# Fitting a nanobody to V-ATPase subunit E

A methionine on a β-strand, with helices nearby, is the landmark of this site on V-ATPase subunit E from Parvarchaeum. It offers a binder nonpolar surface in a region rich in lysine and glutamate.

Target sequence, possibly one domain of the protein: MGLEKIAEHIEKETDTKVKRIVLEAQVKANSEINAAAKKADEIVKEAAERLNVLSEEKRNIERAKTNVERMNILKTAISDAFKESINNLYKAEDKFSKTKEYDKLLSVLIEEAKKSIGNDANIYLNKDDIKKLERKEKNLKVYDKNIFGIYAESKDGKISMDMSINKIIQSMEEKIARKVIDRLGK

Starting nanobody: QVQLVESGGGLAKPGGSLRLSCVATGTIFNIKAMGWYRQAPGKDRELVAEIKSDGSTNYADSVKGRFTISRDDAKNAVYLQMSDLKSEDTAVYYCNIPINYSGRVAFFYISYWGQGTRVTVSS

The two are predicted to dock like this:
């Protein structure tokens, strides 16, 4: 009876001690897991913030590219409106100059020239185009050569813009060709 | 603001040589093209020579083989070496830098010009 009770007591104390050791190890393990989880969350959060900054930078670059591409699409649409006449430019220029579309183009070109080189810019046109516009616009001058479109010059002559139909088409073709080359130049 | 300053004009005899220089100053970088134009009394301004950033050149037929255009990108400078000068080369010579400009509905060139340097060829 005494030996059996002593053995039972030792077994019970050993079980209690083992359970306490296991519990203390579990608490320590959970603490280390929680600390690692917190560090992992911080790493993910910092990576997400870096991705957001990079995404904003990429959006700004793509917005600038999209504005250029939108202008190229608009230039293609303008070029398509004139491309039906491009193969016949010498014969079709006079007919186009009498259309409402040409009159709208002149107004847009004058506005663009004033924005680029100043409201006091000298605007050169052919005689017929001046007659259409002289009531609405100031600083109109006859261009020495025949021109469809406009030529603009700052008062001091240091800045000029050639916005003739031929130069507009030429500049659009150069931009389109460069973008095609860039896409193909793998 | 962009400013172009030409120099090197003057009086020359037929068969002589002159070298024109033009320096661009101000807030302009990566100049893609530079050129020389000339305007004789009572005549229109005409292209003489143009040089692009890739080194390609374009010359008026009247000056081919006699004039050489070059550029120094470190100085934003363009030069016109004129040799075998003729009386018909007498003009005011202008430096030009065309810049591509993206407008609302179209692309344009904005051209910057200098004040000009006079070249006179007379016997």

Residues are numbered sequentially along each chain, without an antibody numbering scheme. All structures and binding effects here are computed estimates that only experiments could confirm.

The starting nanobody relies mostly on CDR3. Its Y101, F108 and I110 gather around that methionine, target M161, while its S111 and framework W113 form backbone hydrogen bonds with target S160 and K158. Each round mutates the running best, which is replaced only when a variant ranks higher.

## CDR3 and its neighbouring loops

Round 1 tests V105I, adding a carbon to a CDR3 valine that rests against target V108. The ranking is essentially unchanged. Isoleucine meets the same helical residue and gains no new partner, so valine stays.

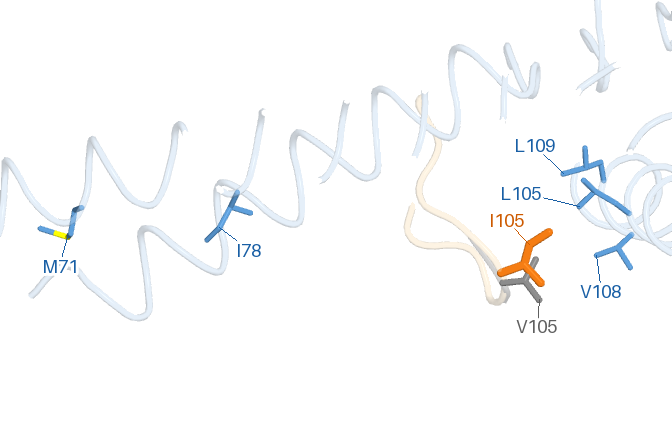
V105I is shown with target M71, I78, L105, V108 and L109, with the old side chain in gray, the new one in orange and target residues in blue. These views use one predicted model apiece and draw its polar contacts as dashes; a bond that most other predictions lack is treated as absent in the text.

In round 2, S111Y puts a large ring on the serine whose backbone pairs with target S160. Predicted binding holds level, and serine is retained. Tyrosine preserves the pairing and also leans on S160. The useful interaction here probably belongs to the main chain, which both residues supply.

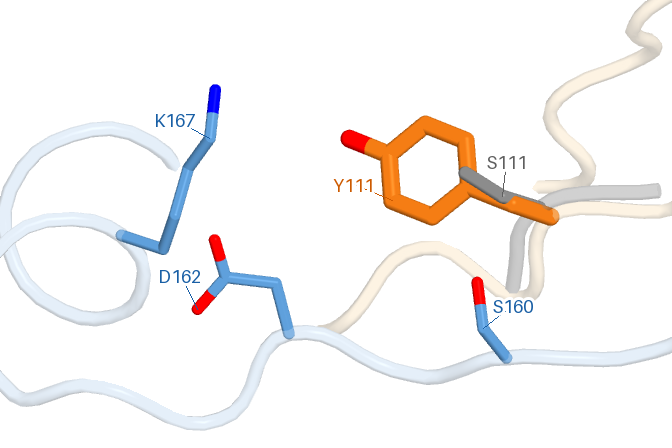
S111Y is shown with target S160, D162 and K167.

Round 3 combines K32R in CDR1 with K52L in CDR2, replacing lysines that have no lasting contact with the target. The variant ranks higher, and both mutations are carried forward. R32 forms a salt bridge with target E174, while L52 finds no partner. Arginine's long reach and broad charged tip may suit this helical glutamate, but neither mutation is tested alone, so the credit cannot be assigned.

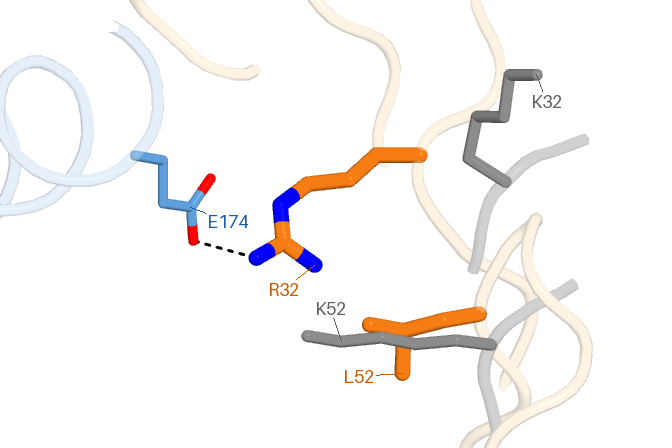
K32R and K52L are shown with target E174.

## CDR3 across the helices and the strand

Binder R104 forms a salt bridge with target E111 in the running best, and round 4 makes it short and neutral with R104N. Computed binding goes down, so arginine stays. The asparagine only grazes target E112, the nanobody shifts, and its Y101 comes away from target M161. A long, positive side chain likely helps hold the loop against this acidic stretch of helix.

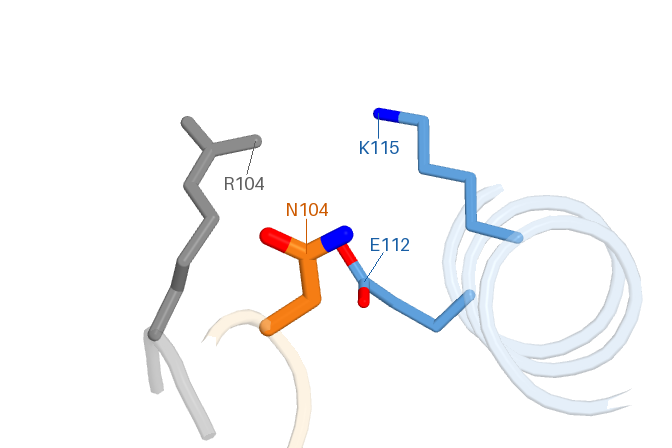
R104N is shown with target E112 and K115, with the old binder laid onto the new pose.

Round 5 introduces F108N where the binder's phenylalanine nestles among target L109, M161, M163 and I168. The variant ranks far worse and is discarded. It cannot be placed reliably on the target, so its contacts are unknown. A plausible cause is that an amide entering this hydrophobic patch must give up hydrogen bonds to water with little to replace them.

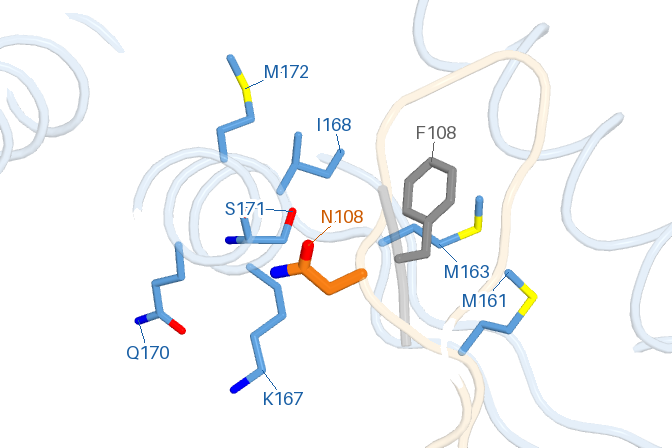
F108N is shown with target M161, M163, K167, I168, Q170, S171 and M172, with the variant laid onto the earlier design's pose.

The mutation in round 6, Y112R, replaces a binder ring lying against I159 on the target strand. Predicted binding is much weaker, and tyrosine remains. No dependable bound arrangement emerges. Arginine is probably a poor neighbour for isoleucine, and its charge may also be unwelcome beside target K158.

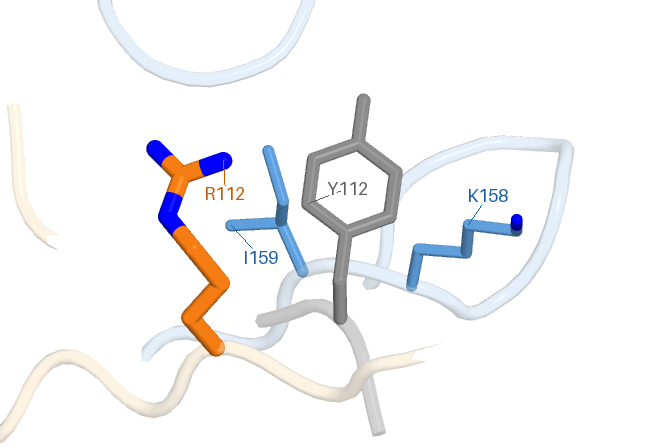
Y112R is shown with target K158 and I159.

Round 7 tests Y101E. This binder tyrosine hydrogen-bonds to target E112 and S116 and lies against E112 and M161. The variant underperforms in silico and is set aside. Glutamate holds no stable contact, the nanobody moves, and the salt bridges from binder R32 and R104 to target E174 and E111 disappear. Losing the ring while bringing a negative charge near E112 could account for the disruption.

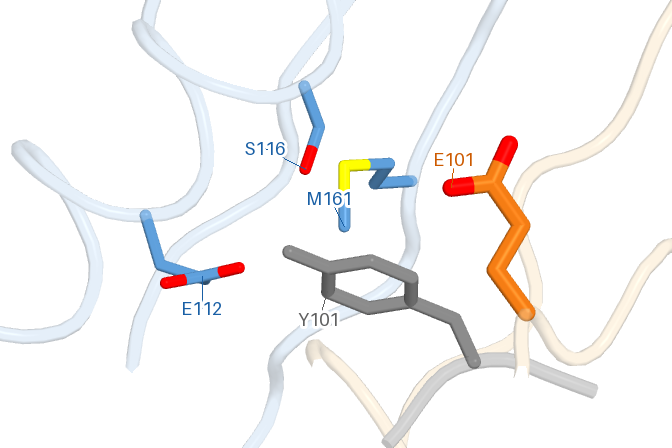
Y101E is shown with target E112, S116 and M161.

In round 8, F107W enlarges a binder ring that rests on target K175, at a position with a backbone hydrogen bond to target S171. It ranks lower, leaving phenylalanine in place. Tryptophan keeps both interactions and reaches target M172, but the binder shifts, separating its Y101 from target M161 and its R104 from target E111. The larger ring seems to gain local contact at the expense of the rest of the loop.

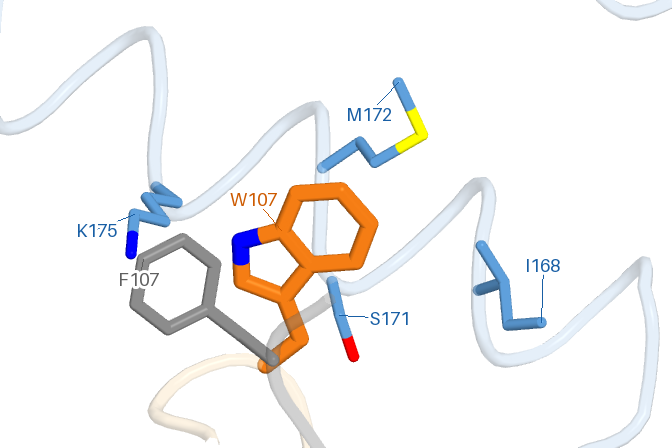
F107W is shown with target I168, S171, M172 and K175.

Round 9 pairs Y109M with Y112F. Binder Y109 touches target S171 and hydrogen-bonds to E174, while binder Y112 lies on target I159. Predicted binding is weaker, and neither mutation is kept. M109 only brushes target S160, M161 and D162, F112 still meets I159, and binder Y101 loses M161. The lost helix contacts at position 109 are a plausible cause, though an effect of Y112F cannot be excluded.

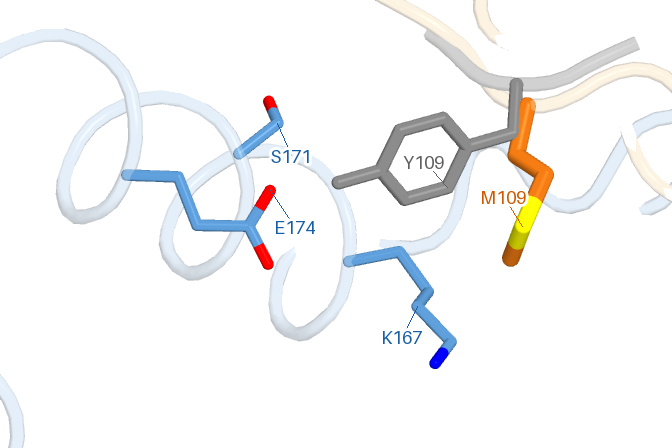
Y109M is shown with target K167, S171 and E174.

With Y112Q, round 10 swaps the ring beside target I159 for a neutral amide. Computed binding drops sharply, and the running best stands. The variant has no trustworthy position on the target. Since uncharged glutamine fares much like arginine, the loss of nonpolar surface is a likelier common cause than charge alone.

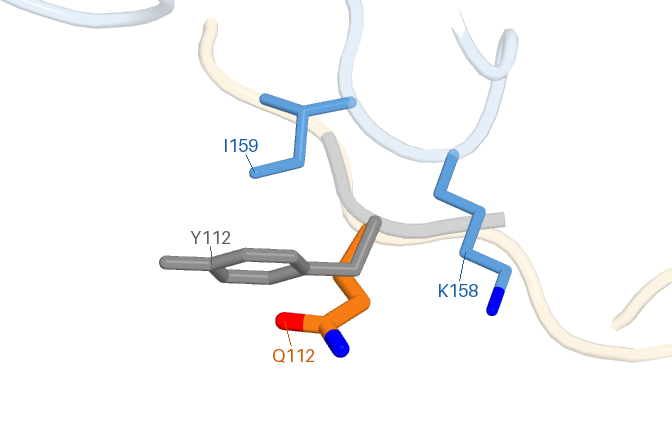
Y112Q is shown with target K158 and I159.

## The hydrophobic patch around target I168

Round 11 tests F108L, placing a smaller, branched side chain where the ring meets target L109, M161, M163 and I168. The variant outperforms the running best in silico and takes its place. Leucine keeps M161, M163 and I168, while binder V105 takes up L109 and framework D44 gains a salt bridge with target K145. Taken with F108N, this suggests that the patch needs hydrophobicity but no aromatic ring, and that leucine lets its neighbours settle better.

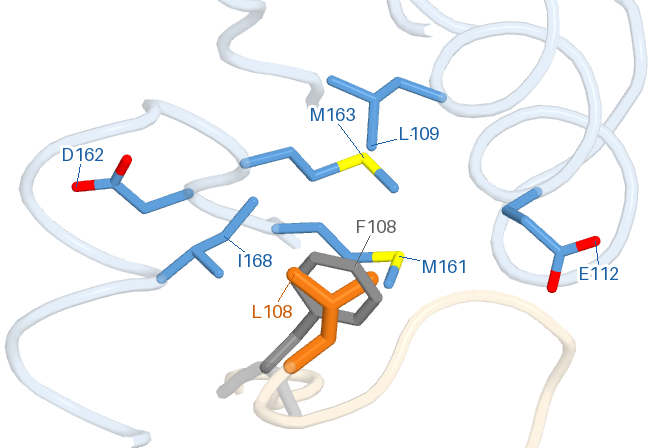
F108L is shown with target L109, E112, M161, D162, M163 and I168.

Round 12 tries F107W next to the new leucine, with binder F107 now lying against target S171, M172 and K175. The variant ranks worse and is dropped. Tryptophan moves onto target L109, M163, I168 and M172, and the nanobody repositions. Binder L108 picks up target E112, but binder Y101 loses its hydrogen bond to E112 and its packing against E112 and M161. In both backgrounds, the added bulk appears to disturb Y101.

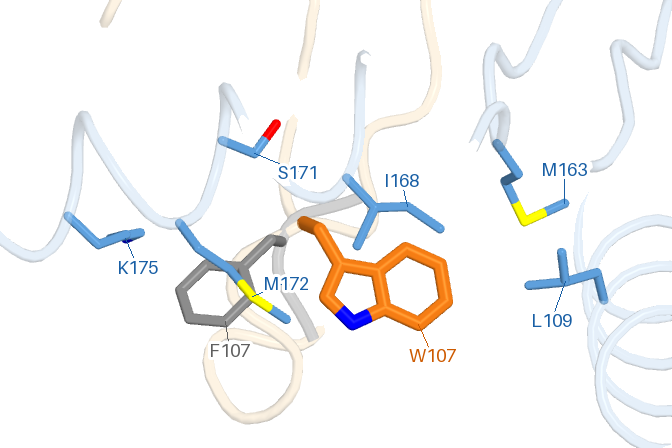
F107W is shown with target L109, M163, I168, S171, M172 and K175.

## The flanks of CDR3 and the surrounding surface

In round 13, P98E replaces a proline near the beginning of CDR3 that has no regular target partner. Computed binding goes up, and this variant becomes the running best. The glutamate itself only skims target K167. Elsewhere, binder N100 gains a hydrogen bond to target K175 and binder Y109 settles against K167, while binder L108 loses target M161. The benefit may be indirect, with a freer backbone letting the loop adjust, perhaps helped by attraction to the lysine.

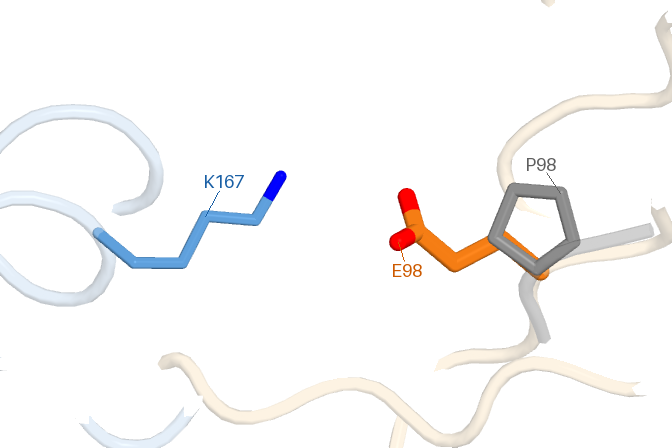
P98E is shown with target K167.

Round 14 makes I110P, at a binder isoleucine that sits on target M161. The variant ranks far lower, so isoleucine is kept. Proline still touches M161, and binder L108 regains it. However, the hydrogen bonds from binder N100 and Y101 to target K175 and S116 vanish, and binder R104 leaves target V108. Proline's restricted backbone, right beside the strand pairing at binder S111, probably distorts the loop.

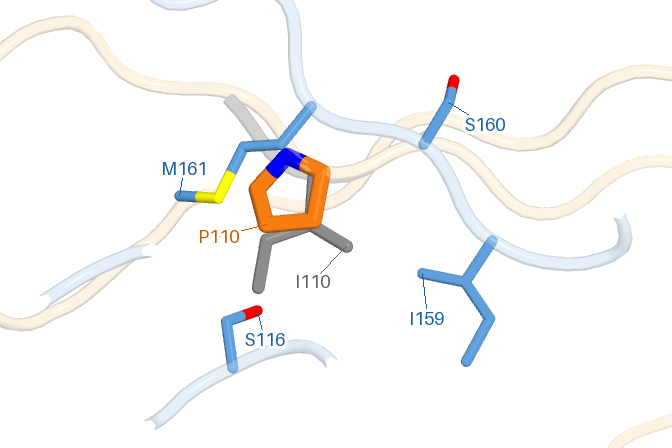
I110P is shown with target S116, I159, S160 and M161.

Y112I, in round 15, substitutes a branched hydrocarbon for the tyrosine on target I159. Predicted binding is about the same, and tyrosine stays. Isoleucine makes only glancing contact with target K158, and binder D44 comes near the similarly charged target D144. The contacts do not explain this tolerance. Given the arginine and glutamine results, nonpolar character may matter more here than the particular contact with I159.

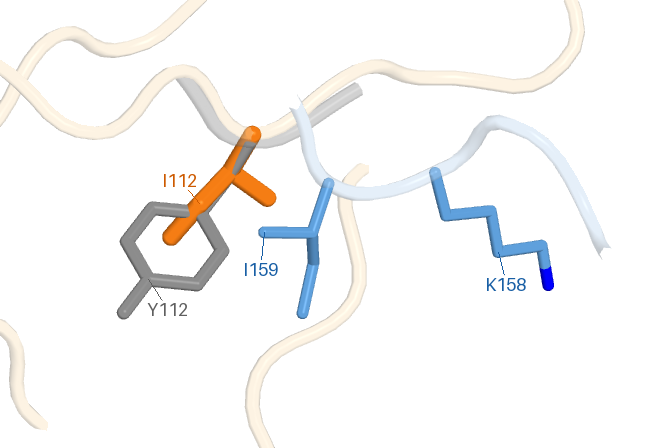
Y112I is shown with target K158 and I159.

Round 16 tests S53K at a CDR2 serine with no persistent target contact. The variant ranks alongside the running best and is not adopted. Lysine finds no partner either, which probably explains the neutral result. Binder R104 comes close to another positive charge, target K115, without evident net cost.

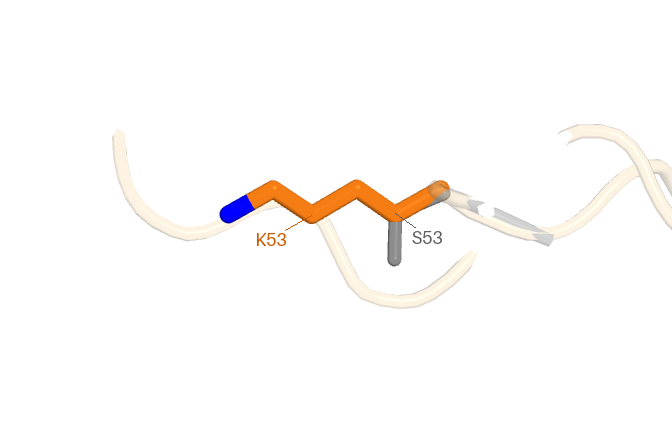
S53K is shown with the old binder laid onto the new pose and no target residue close enough to draw.

In round 17, S111N alters the binder residue paired through its backbone with target S160. Computed binding hardly moves, and serine remains. Asparagine makes the same hydrogen bond, as tyrosine does, supporting the view that this side chain matters little.

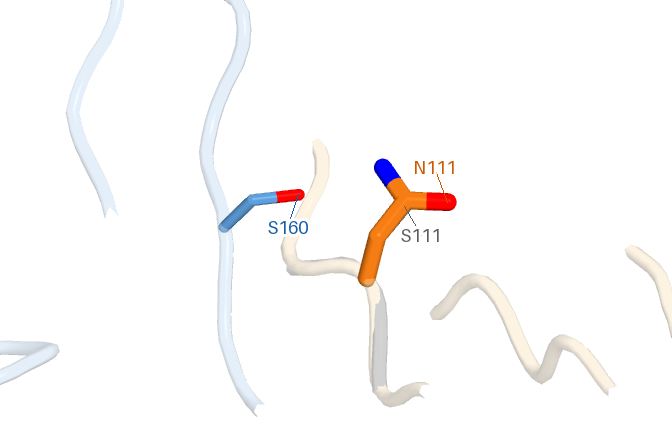
S111N is shown with target S160, with the old binder laid onto the new pose.

Round 18 introduces F107M. The binder's ring now spans target I168, S171, M172 and K175, alongside the backbone hydrogen bond to S171. The variant underperforms in silico, and phenylalanine is retained. Methionine keeps the hydrogen bond but packs only against K175. Binder Y101 and R104 lose their packing on target E112, and R104 its salt bridge there, although binder V105 and L108 gain target V108 and M161. Binder D44 also nears target D144. With tryptophan ranking lower too, this helix face seems to prefer a flat ring of phenylalanine's size.

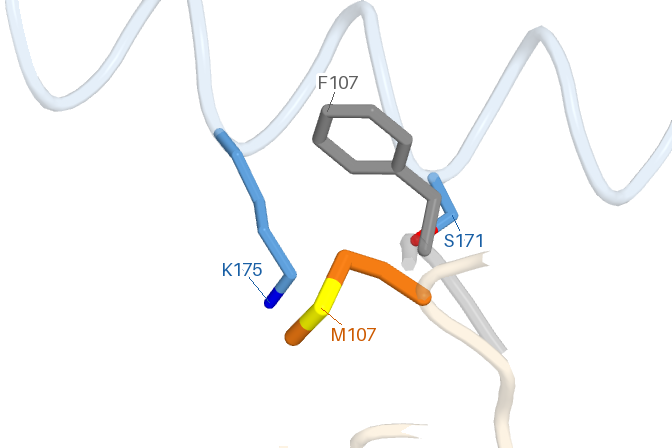
F107M is shown with target S171 and K175, with the old binder laid onto the new pose.

## The whole interface

The overall best is the design from round 13, carrying K32R, K52L, P98E and F108L. It ranks far higher than the starting nanobody, and its interface is predicted with confidence.

Final nanobody: QVQLVESGGGLAKPGGSLRLSCVATGTIFNIRAMGWYRQAPGKDRELVAEILSDGSTNYADSVKGRFTISRDDAKNAVYLQMSDLKSEDTAVYYCNIEINYSGRVAFLYISYWGQGTRVTVSS

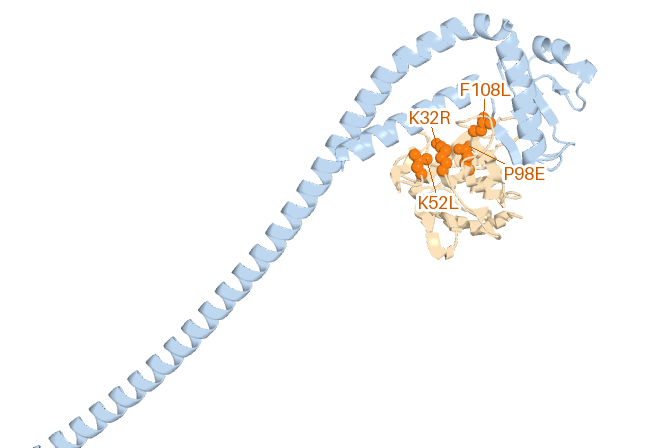
The final complex is shown with the target in pale blue, the binder in pale orange and side chains that differ from the start as orange spheres.

The predictions favor a binder whose CDR3 covers the nonpolar surface of the strand and adjoining helices. That means phenylalanine at 107 along the helix from target I168 to K175, leucine at 108 against target M163 and I168, and isoleucine at 110 on target M161. Position 112 takes a largely nonpolar residue such as tyrosine or isoleucine. Binder positions 111 and 113 pair with the target backbone, and 111 accepts varied side chains.

Around this core, the predictions favor binder Y101 linking target E112, S116 and M161, and a long, positive R104 facing target E111 and E112. Glutamate is preferred to proline at binder position 98. Binder R32 opposite target E174, L52 and Y109 also belong to the favored design, though each is tested only together with another mutation.

The changes to avoid, by the same predictions, are a small polar residue at 108, arginine or glutamine at 112, proline at 110, an acid at 101, a short neutral residue at 104, and a bulkier or more flexible side chain at 107. A new local contact is expected to be worth little if it pulls the binder's Y101 and R104 away from their partners.